Researcher: The target is a heavy-metal-associated domain-containing protein from a Flavobacteriales bacterium: MKHLFLSLVLVGSLPALAQDDKKNASLDIHTTSVCGMCEETIESELIYEKGVKSVDLDLETSVIHVQYDPRKTDPDKVRLAVTRLGYGADGLPADPKAFADLPACCQKEGCGQPKEH

The starting design is a 66-residue minibinder: RRMPRRPNGYAKMYFRDDETGEIYVLEGFYDKNDRLTELRIYDPRRPGEYVEDPEIVRRFLDYVRQ

Predicted complex (target, then binder):
């Protein structure tokens, strides 16, 4: 007599843990030494990479925190995108031509604090 | 997911909105208890023109408070 509500409640109230199929994945990429200008370049350009959802670079650790759509890209593609910007990524070397096209302050090993003008 | 904090309680990230494809910069300001006290959202091409659309602001608040 009251059997229907038990099964229907479980089916009809999908658990709050149900996940959206658009759920992003997280990736942390260790890049080479960066300064404030390098941070802005990486963040403003990497955000346009296919599947990249958000980008922030921690200057203290030189880690790029990326959220991405795993249906559109993967960690290796994102790392390669960083190298195409002229920066190292988790042991992958920067593209030499892209590195040479960086602003002069970004071409120095140990690029430190941004310079004020 | 929280934005990485700098020592002064400031955090910044670039974000792409899936619905519109628009790029936003999110600036978060946190107090000593790690509570978000202000969120500024702007198009990097139009700095100082902060987003005020309540639906967009709510979505970013939900995102940064994860």
């Amino acid at each position: 007599m009251k059997h229907l509500f038990l099964s229907l409640v479980l089916v009809g109230s999908l658990p709050a843990l149900a996940q959206d199929d658009k759920k992003n994945a997280s990736l942390d990429i260790h890049t080479t030494s960066v300064c404030g200008m390098c941070e802005e370049t990486i963040e403003s350009e990497l955000i346009y990479e296919k599947g990249v959802k958000s980008v922030d670079l921690d200057l203290e650790t030189s880690v790029i925190h990326v959220q991405y759509d795993p249906r559109k890209t993967d960690p290796d593609k994102v790392r390669l995108a960083v190298t195409r910007l002229g920066y190292g990524a988790d042991g992958l070397p920067a593209d030499p031509k892209a590195f040479a096209d960086l602003p002069a302050c970004c071409q120095k090993e140990g690029c430190g604090q941004p310079k004020e003008h | 997911r929280r934005m990485p904090r700098r020592p002064n309680g400031y955090a910044k990230m670039y974000f792409r909105d899936d619905e519109t494809g628009e790029i936003y910069v999110l600036e978060g300001f946190y107090d000593k208890n790690d509570r978000l006290t202000e969120l500024r959202i702007y198009d990097p091409r139009r700095p100082g023109e902060y987003v005020e659309d309540p639906e967009i602001v709510r979505r970013f608040l939900d995102y940064v408070r994860q």

What does the site look like?

Modeller: The target offers an acidic helical face with Glu39, Glu40, Glu43, Ser44, Ile47 and Tyr48, beside a strand running from Lys53 to Asp58. The binder's first strand pairs with that target strand through the backbones of Tyr14 and Arg16, while its N-terminal loop lies near target Asp56. These structures and binding effects, however plausible, are computed rather than measured.

Researcher: Take the starting design as the incumbent, the best so far. What does the swap Tyr14Glu do on the binder's first strand?

Modeller: Predicted affinity falls steeply. The tyrosine hydrogen-bonds to target Glu40 and lies against Glu43, Ser44 and Ile47. With glutamate, the binder has no reliable placement. Losing the ring and putting a negative charge beside two target glutamates probably both cost something.

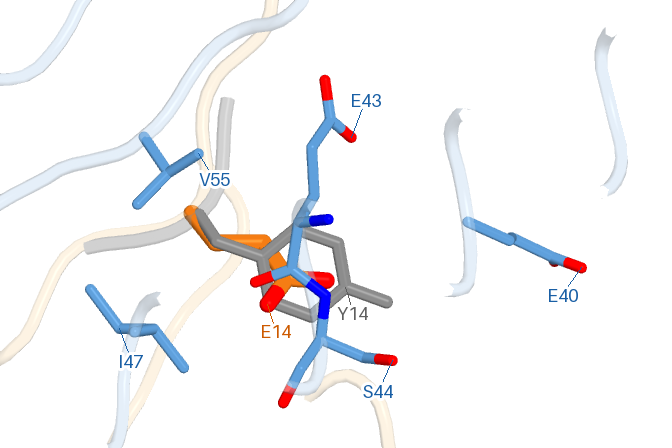
Tyr14Glu near target Glu40, Glu43 and Ile47, with the old side chain gray, the new one orange and target residues blue. The close-ups each come from a single predicted structure, whose polar contacts are dashed; the text goes by what most predictions agree on, which may be fewer bonds.

Researcher: And Arg1Gln, at the binder's N-terminus, together with Tyr14Glu?

Modeller: This pair is predicted to be severely damaging, again with no trustworthy pose. Arg1 has no lasting target contact in the incumbent, and Tyr14Glu alone is enough to account for the result.

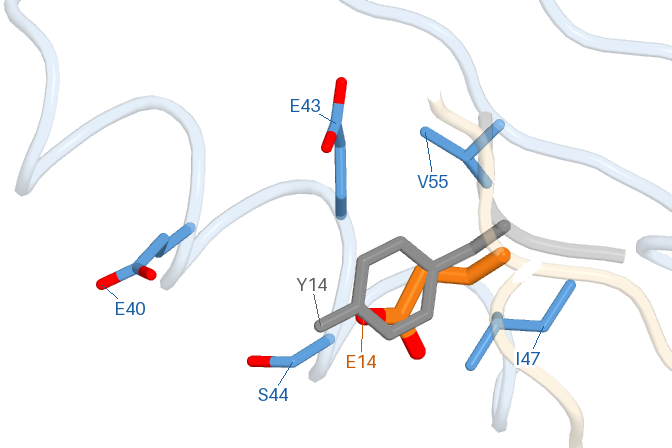
Tyr14Glu with target Glu40, Ser44 and Val55.

Researcher: What about Pro4Ser in the binder's N-terminal loop?

Modeller: Predicted affinity rises sharply. Proline rests against target Asp56 and His65. Serine hydrogen-bonds to Asp56 through both backbone and side chain, and touches target Asp58. Proline lacks a backbone NH, whereas serine offers that and a hydroxyl, which probably suits the carboxylate. This variant becomes the incumbent.

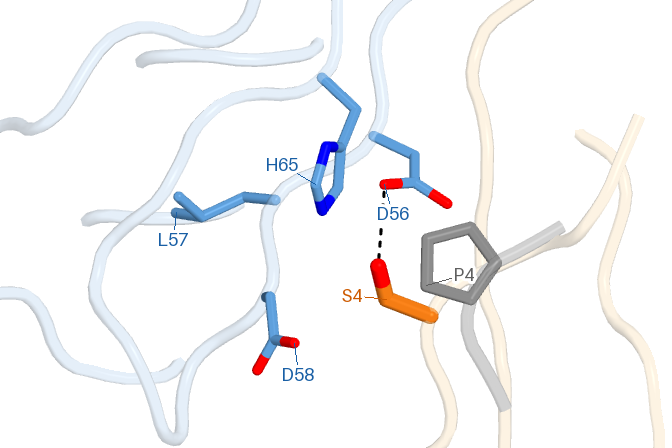
Pro4Ser with target Asp56, Asp58 and His65.

Researcher: How does Ser4Asn compare?

Modeller: It is expected to hurt. Asparagine keeps a side-chain hydrogen bond to target Asp56 but loses the backbone one, and touches target His65 instead of Asp58. The binder shifts, and its Pro7 leaves target Glu60. The longer side chain apparently cannot reproduce serine's close fit.

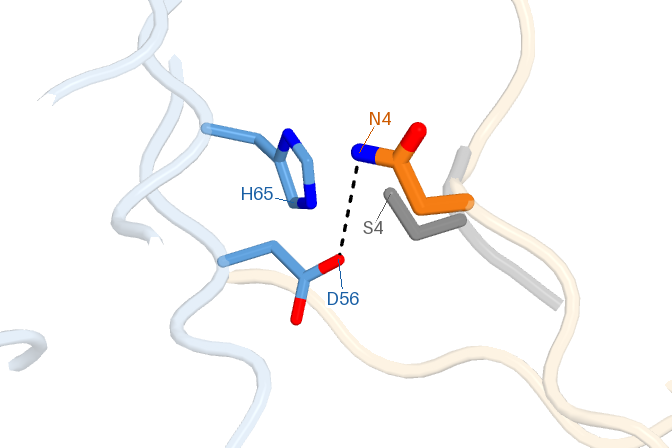
Ser4Asn near target Asp56 and His65, with the old binder laid onto the new pose.

Researcher: Suppose Ser4Asn comes with Tyr14Arg.

Modeller: Together they are predicted to impair binding greatly. Asn4 again lacks the backbone bond to target Asp56, and the pose moves. Arg14 forms a salt bridge with target Glu40 and keeps the strand pairing. Still, the loss exceeds that of Ser4Asn alone, suggesting that a favorable charge cannot replace the tyrosine ring.

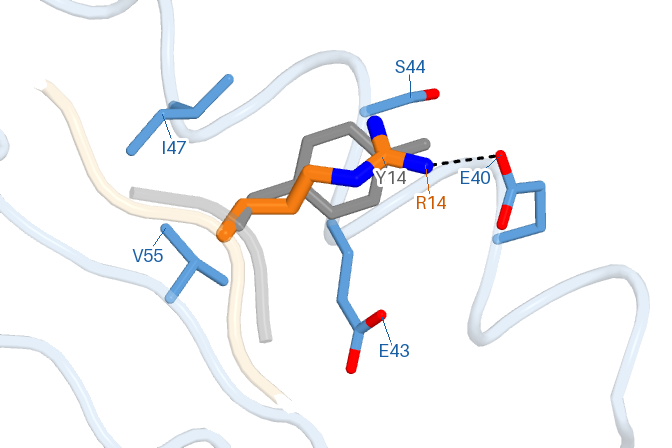
Tyr14Arg with target Glu40, Glu43 and Ile47.

Researcher: On the binder's second strand, what does Ile23Val do?

Modeller: It is predicted to be tolerated, with little change. Both residues sit against target Ile47 and Tyr48, so a smaller branched hydrophobe seems sufficient. Binder Tyr63 gains a hydrogen bond to target Ser54, but the incumbent stays.

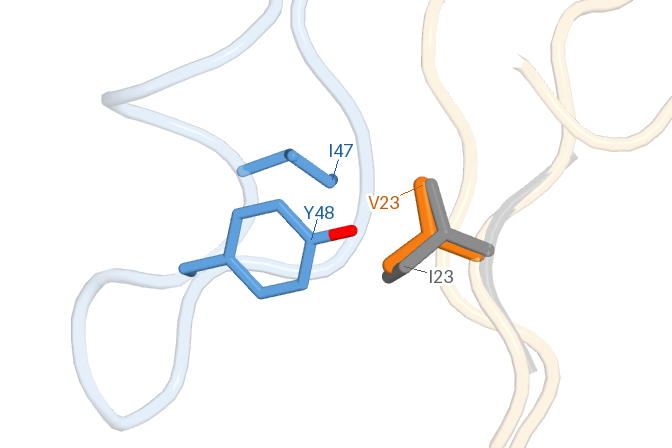
Ile23Val with target Ile47 and Tyr48.

Researcher: What about Ser4Arg with Arg6Asn, both in the N-terminal loop?

Modeller: Predicted affinity falls a long way. Arg4 bonds to target His65, abandoning serine's hold on Asp56. Asn6 loses the arginine's salt bridge to target Glu39 and its contact with Leu59. The binder shifts, plausibly because two loop anchors go at once, though their shares cannot be separated.

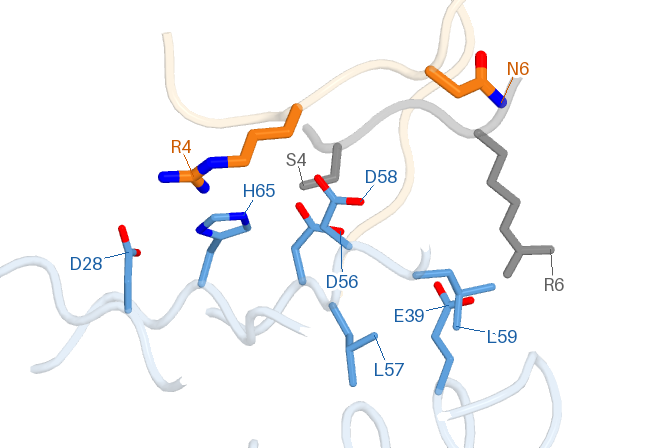
Ser4Arg and Arg6Asn with target Glu39, Asp56, Leu59 and His65.

Researcher: And Tyr14His with Tyr63Ser, in the binder's helix?

Modeller: These are expected to hurt badly. Histidine keeps the strand pairing and the contacts with target Glu43, Ser44 and Ile47, but loses the hydrogen bond to Glu40, perhaps for lack of reach. Ser63 gives up tyrosine's faint contact with target Ser54 and Gln67. In the altered pose, binder Lys12 also loses its salt bridge to Glu40, although Arg6 gains one to Glu43. Neither swap is isolated here.

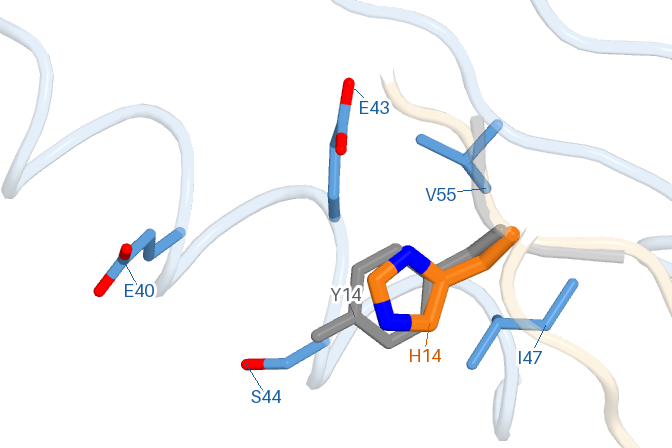
Tyr14His with target Glu40, Glu43 and Ser44.

Researcher: What does Arg6Ile do by itself?

Modeller: That swap is predicted to impair binding. Arginine reaches target Glu39 and Leu59, while isoleucine holds on to nothing. A long, positive side chain appears to suit this acidic edge.

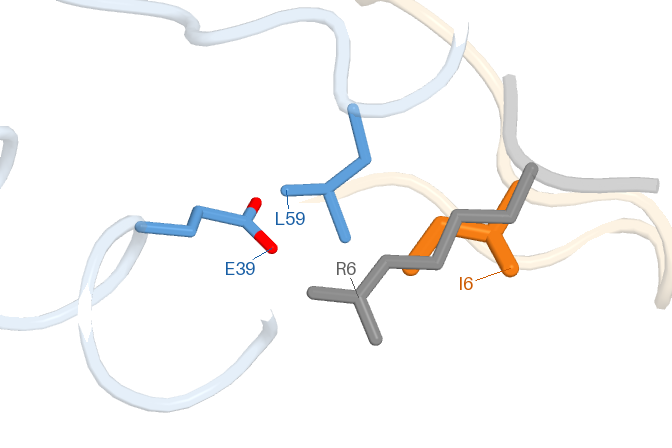
Arg6Ile with target Glu39 and Leu59.

Researcher: And Met3Gly, in the same loop?

Modeller: The swap is predicted to be highly damaging. Methionine only grazes target Asp56, so losing that contact hardly explains it. The pose changes, however, and binder Arg1, Pro7 and Met13 lose contact with target Gln67, Glu60 and Asp56, respectively. Glycine may make the loop too flexible.

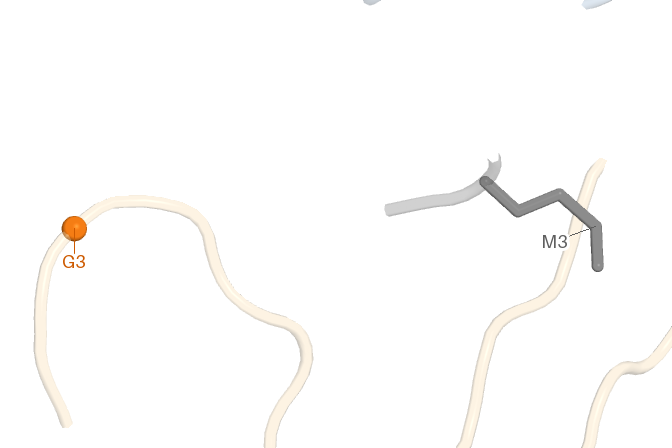
Met3Gly, with the old binder laid onto the new pose and no target residue near enough to draw.

Researcher: Back on the first strand, what happens with Arg16Met?

Modeller: Predicted affinity is essentially unchanged, so the incumbent stays. Arginine hydrogen-bonds to the target backbone at Ile47, Glu49 and Val52. Methionine gives up those bonds but lies against target Ile47 and Lys53 and keeps the backbone pairing with Lys53. Nonpolar contact seems a fair substitute.

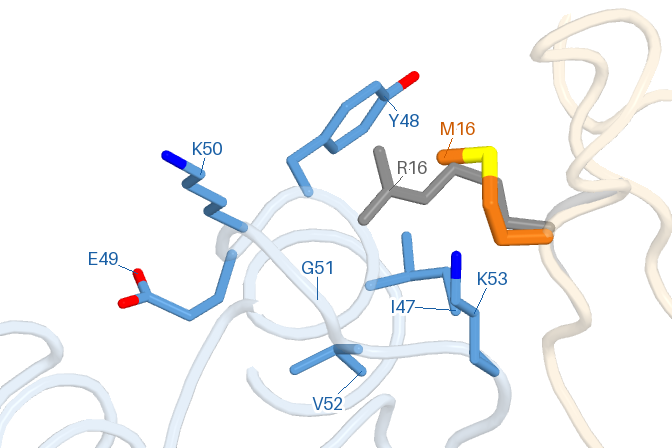
Arg16Met with target Ile47, Glu49, Val52 and Lys53.

Researcher: How about Ser4Gln with Tyr14Ile?

Modeller: Predicted affinity falls drastically, and no dependable pose emerges. The swaps remove the hydroxyls that bond to target Asp56 and Glu40, along with the tyrosine ring. Either could contribute.

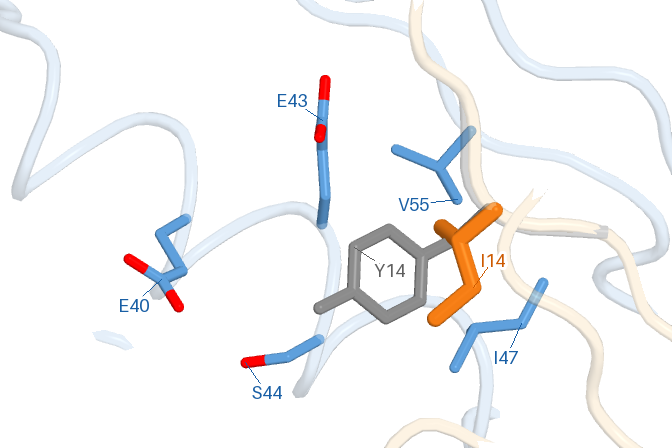
Tyr14Ile with target Glu40, Ser44 and Ile47.

Researcher: And Arg2Trp, in the N-terminal loop, with Arg16Asp?

Modeller: The combination is expected to hurt. Trp2 just brushes target Asp56, as arginine does. Asp16 keeps the strand pairing and touches target Ile47 and Lys53, but loses arginine's side-chain hydrogen bonds, and the binder shifts. Methionine loses those bonds without penalty, so the cause may be the negative charge, the tryptophan or both.

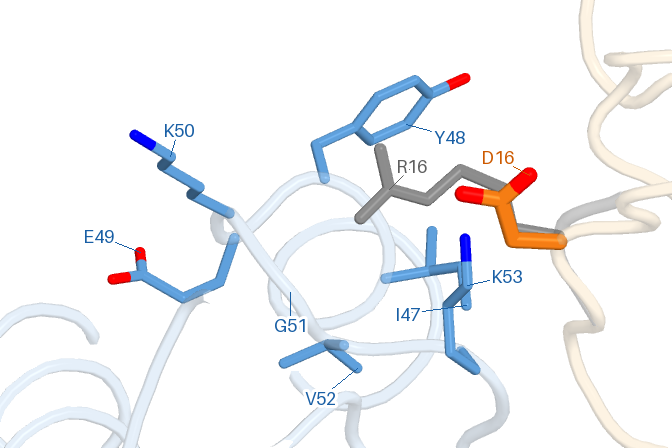
Arg16Asp with target Ile47, Glu49 and Lys53.

Researcher: What about Met3Ile with Tyr63Leu?

Modeller: They are predicted to impair binding. Ile3 makes firmer contact with target Asp56, but Leu63 loses tyrosine's light touch on target Ser54 and Gln67. Binder Arg16 also trades contacts with target Ile47 and Glu49 for one with Lys53. These small changes do not clearly explain the loss.

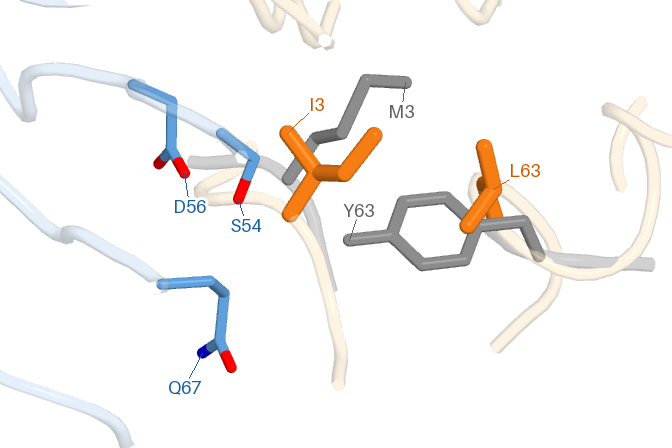
Met3Ile and Tyr63Leu with target Ser54, Asp56 and Gln67.

Researcher: And Lys12Ala with Ile23Lys, one on each of the first two strands?

Modeller: This variant is predicted to be very damaging. Ala12 loses the salt bridge to target Glu40 and only skims Glu43 and Asp56. Lys23 still meets target Ile47 and Tyr48, but brings a charge to a largely nonpolar patch. Both are plausible costs.

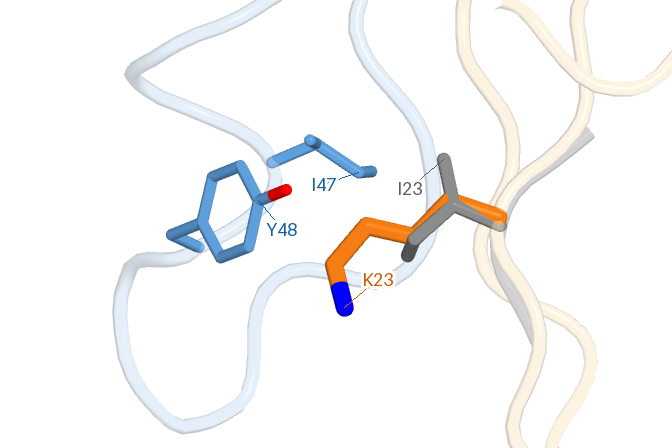
Ile23Lys with target Ile47 and Tyr48.

Researcher: What do Ala11Gly and Phe15Arg do on the first strand?

Modeller: The pair is predicted to improve binding. Position 11 makes no lasting target contact either way. Phenylalanine only grazes target Ile47, Lys53 and Ser54, whereas arginine settles against Ser54 and hydrogen-bonds to target Gln67. Binder Tyr63 gains a bond to Ser54, while Arg16 loses its bond to Ile47. A polar residue at 15 may suit this surface, but the glycine could matter too. Both swaps enter the incumbent.

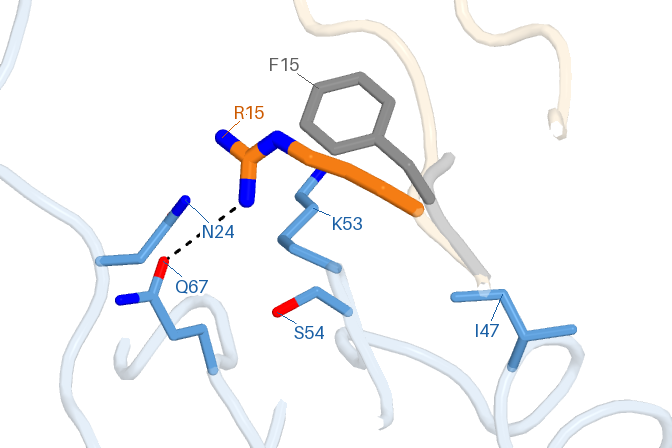
Phe15Arg with target Lys53, Ser54 and Gln67.

Researcher: From there, what about Arg15Thr with Arg16Ile?

Modeller: Predicted affinity holds about level, and the incumbent stays. Thr15 keeps the contact with target Ser54 and exchanges the Gln67 bond for one to the target's Lys53 backbone. Ile16 preserves the strand pairing and adds contact with target Ile47. The new contacts seem to offset what is lost.

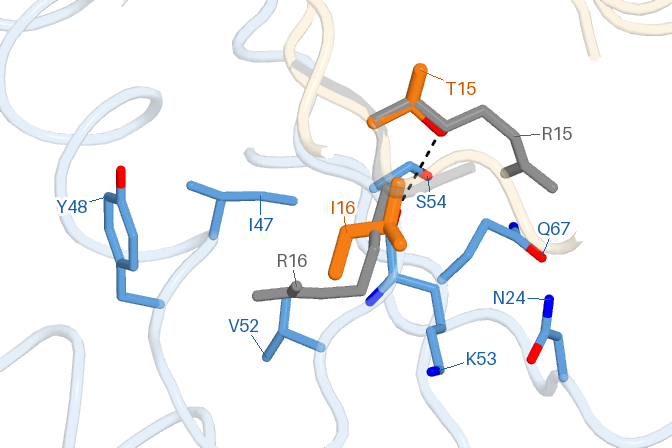
Arg15Thr and Arg16Ile with target Ile47, Lys53, Ser54 and Gln67.

Researcher: And Ile23Val with Gly48Tyr, in a binder loop?

Modeller: Together they are predicted to be advantageous, and this variant becomes the incumbent. Val23 keeps isoleucine's contacts with target Ile47 and Tyr48. The binder's own position 48 has no lasting target contact before or after. Binder Arg1 leaves target His65, and Tyr63 loses its bond to target Ser54, so the contacts do not explain the gain. Ile23Val alone is neutral in an earlier background, which hints at an indirect role for Gly48Tyr without establishing it.

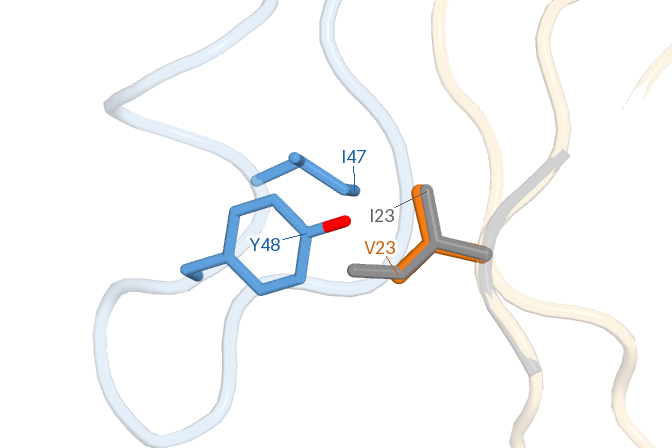
Ile23Val with target Ile47 and Tyr48.

Researcher: Which design is best overall?

Modeller: That last variant, carrying Pro4Ser, Ala11Gly, Phe15Arg, Ile23Val and Gly48Tyr. Its predicted affinity is far above that of the starting design, and its interface is modelled with confidence. Its sequence is: RRMSRRPNGYGKMYRRDDETGEVYVLEGFYDKNDRLTELRIYDPRRPYEYVEDPEIVRRFLDYVRQ

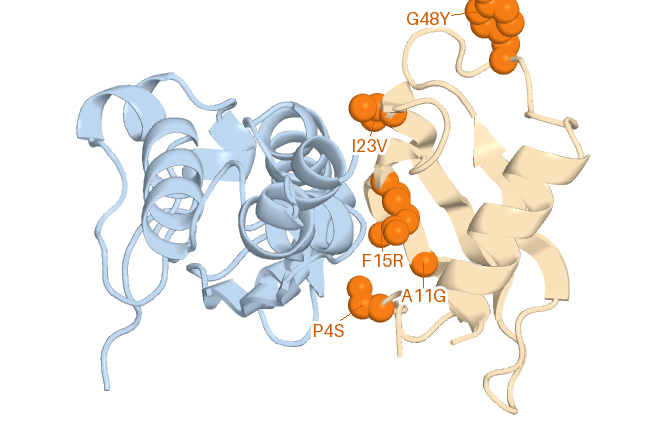
The final complex, with the target pale blue, the binder pale orange and side chains that differ from the start as orange spheres.

Researcher: So what does this target want from a binder?

Modeller: The predictions favor a strand paired with target Lys53 and Val55, centred on a tyrosine at binder position 14 that covers the helical face and bonds to target Glu40. They favor a small serine at 4 that grips target Asp56 with both backbone and side chain. Positive residues at binder positions 6 and 12 meet target Glu39 and Glu40, although only position 6 is tested alone. A branched hydrophobe at 23 suits target Ile47 and Tyr48.

There is more freedom at binder position 15, where arginine or threonine can hydrogen-bond to the target, and at 16, where arginine, methionine and isoleucine all preserve the strand pairing.

The predictions argue against replacing binder Tyr14, especially with an acid, against proline or larger side chains at 4, against glycine at 3 and against removing the charge at 6. From combined swaps, and so with less certainty, they also discourage alanine at 12, aspartate at 16, lysine at 23 and giving up Tyr63.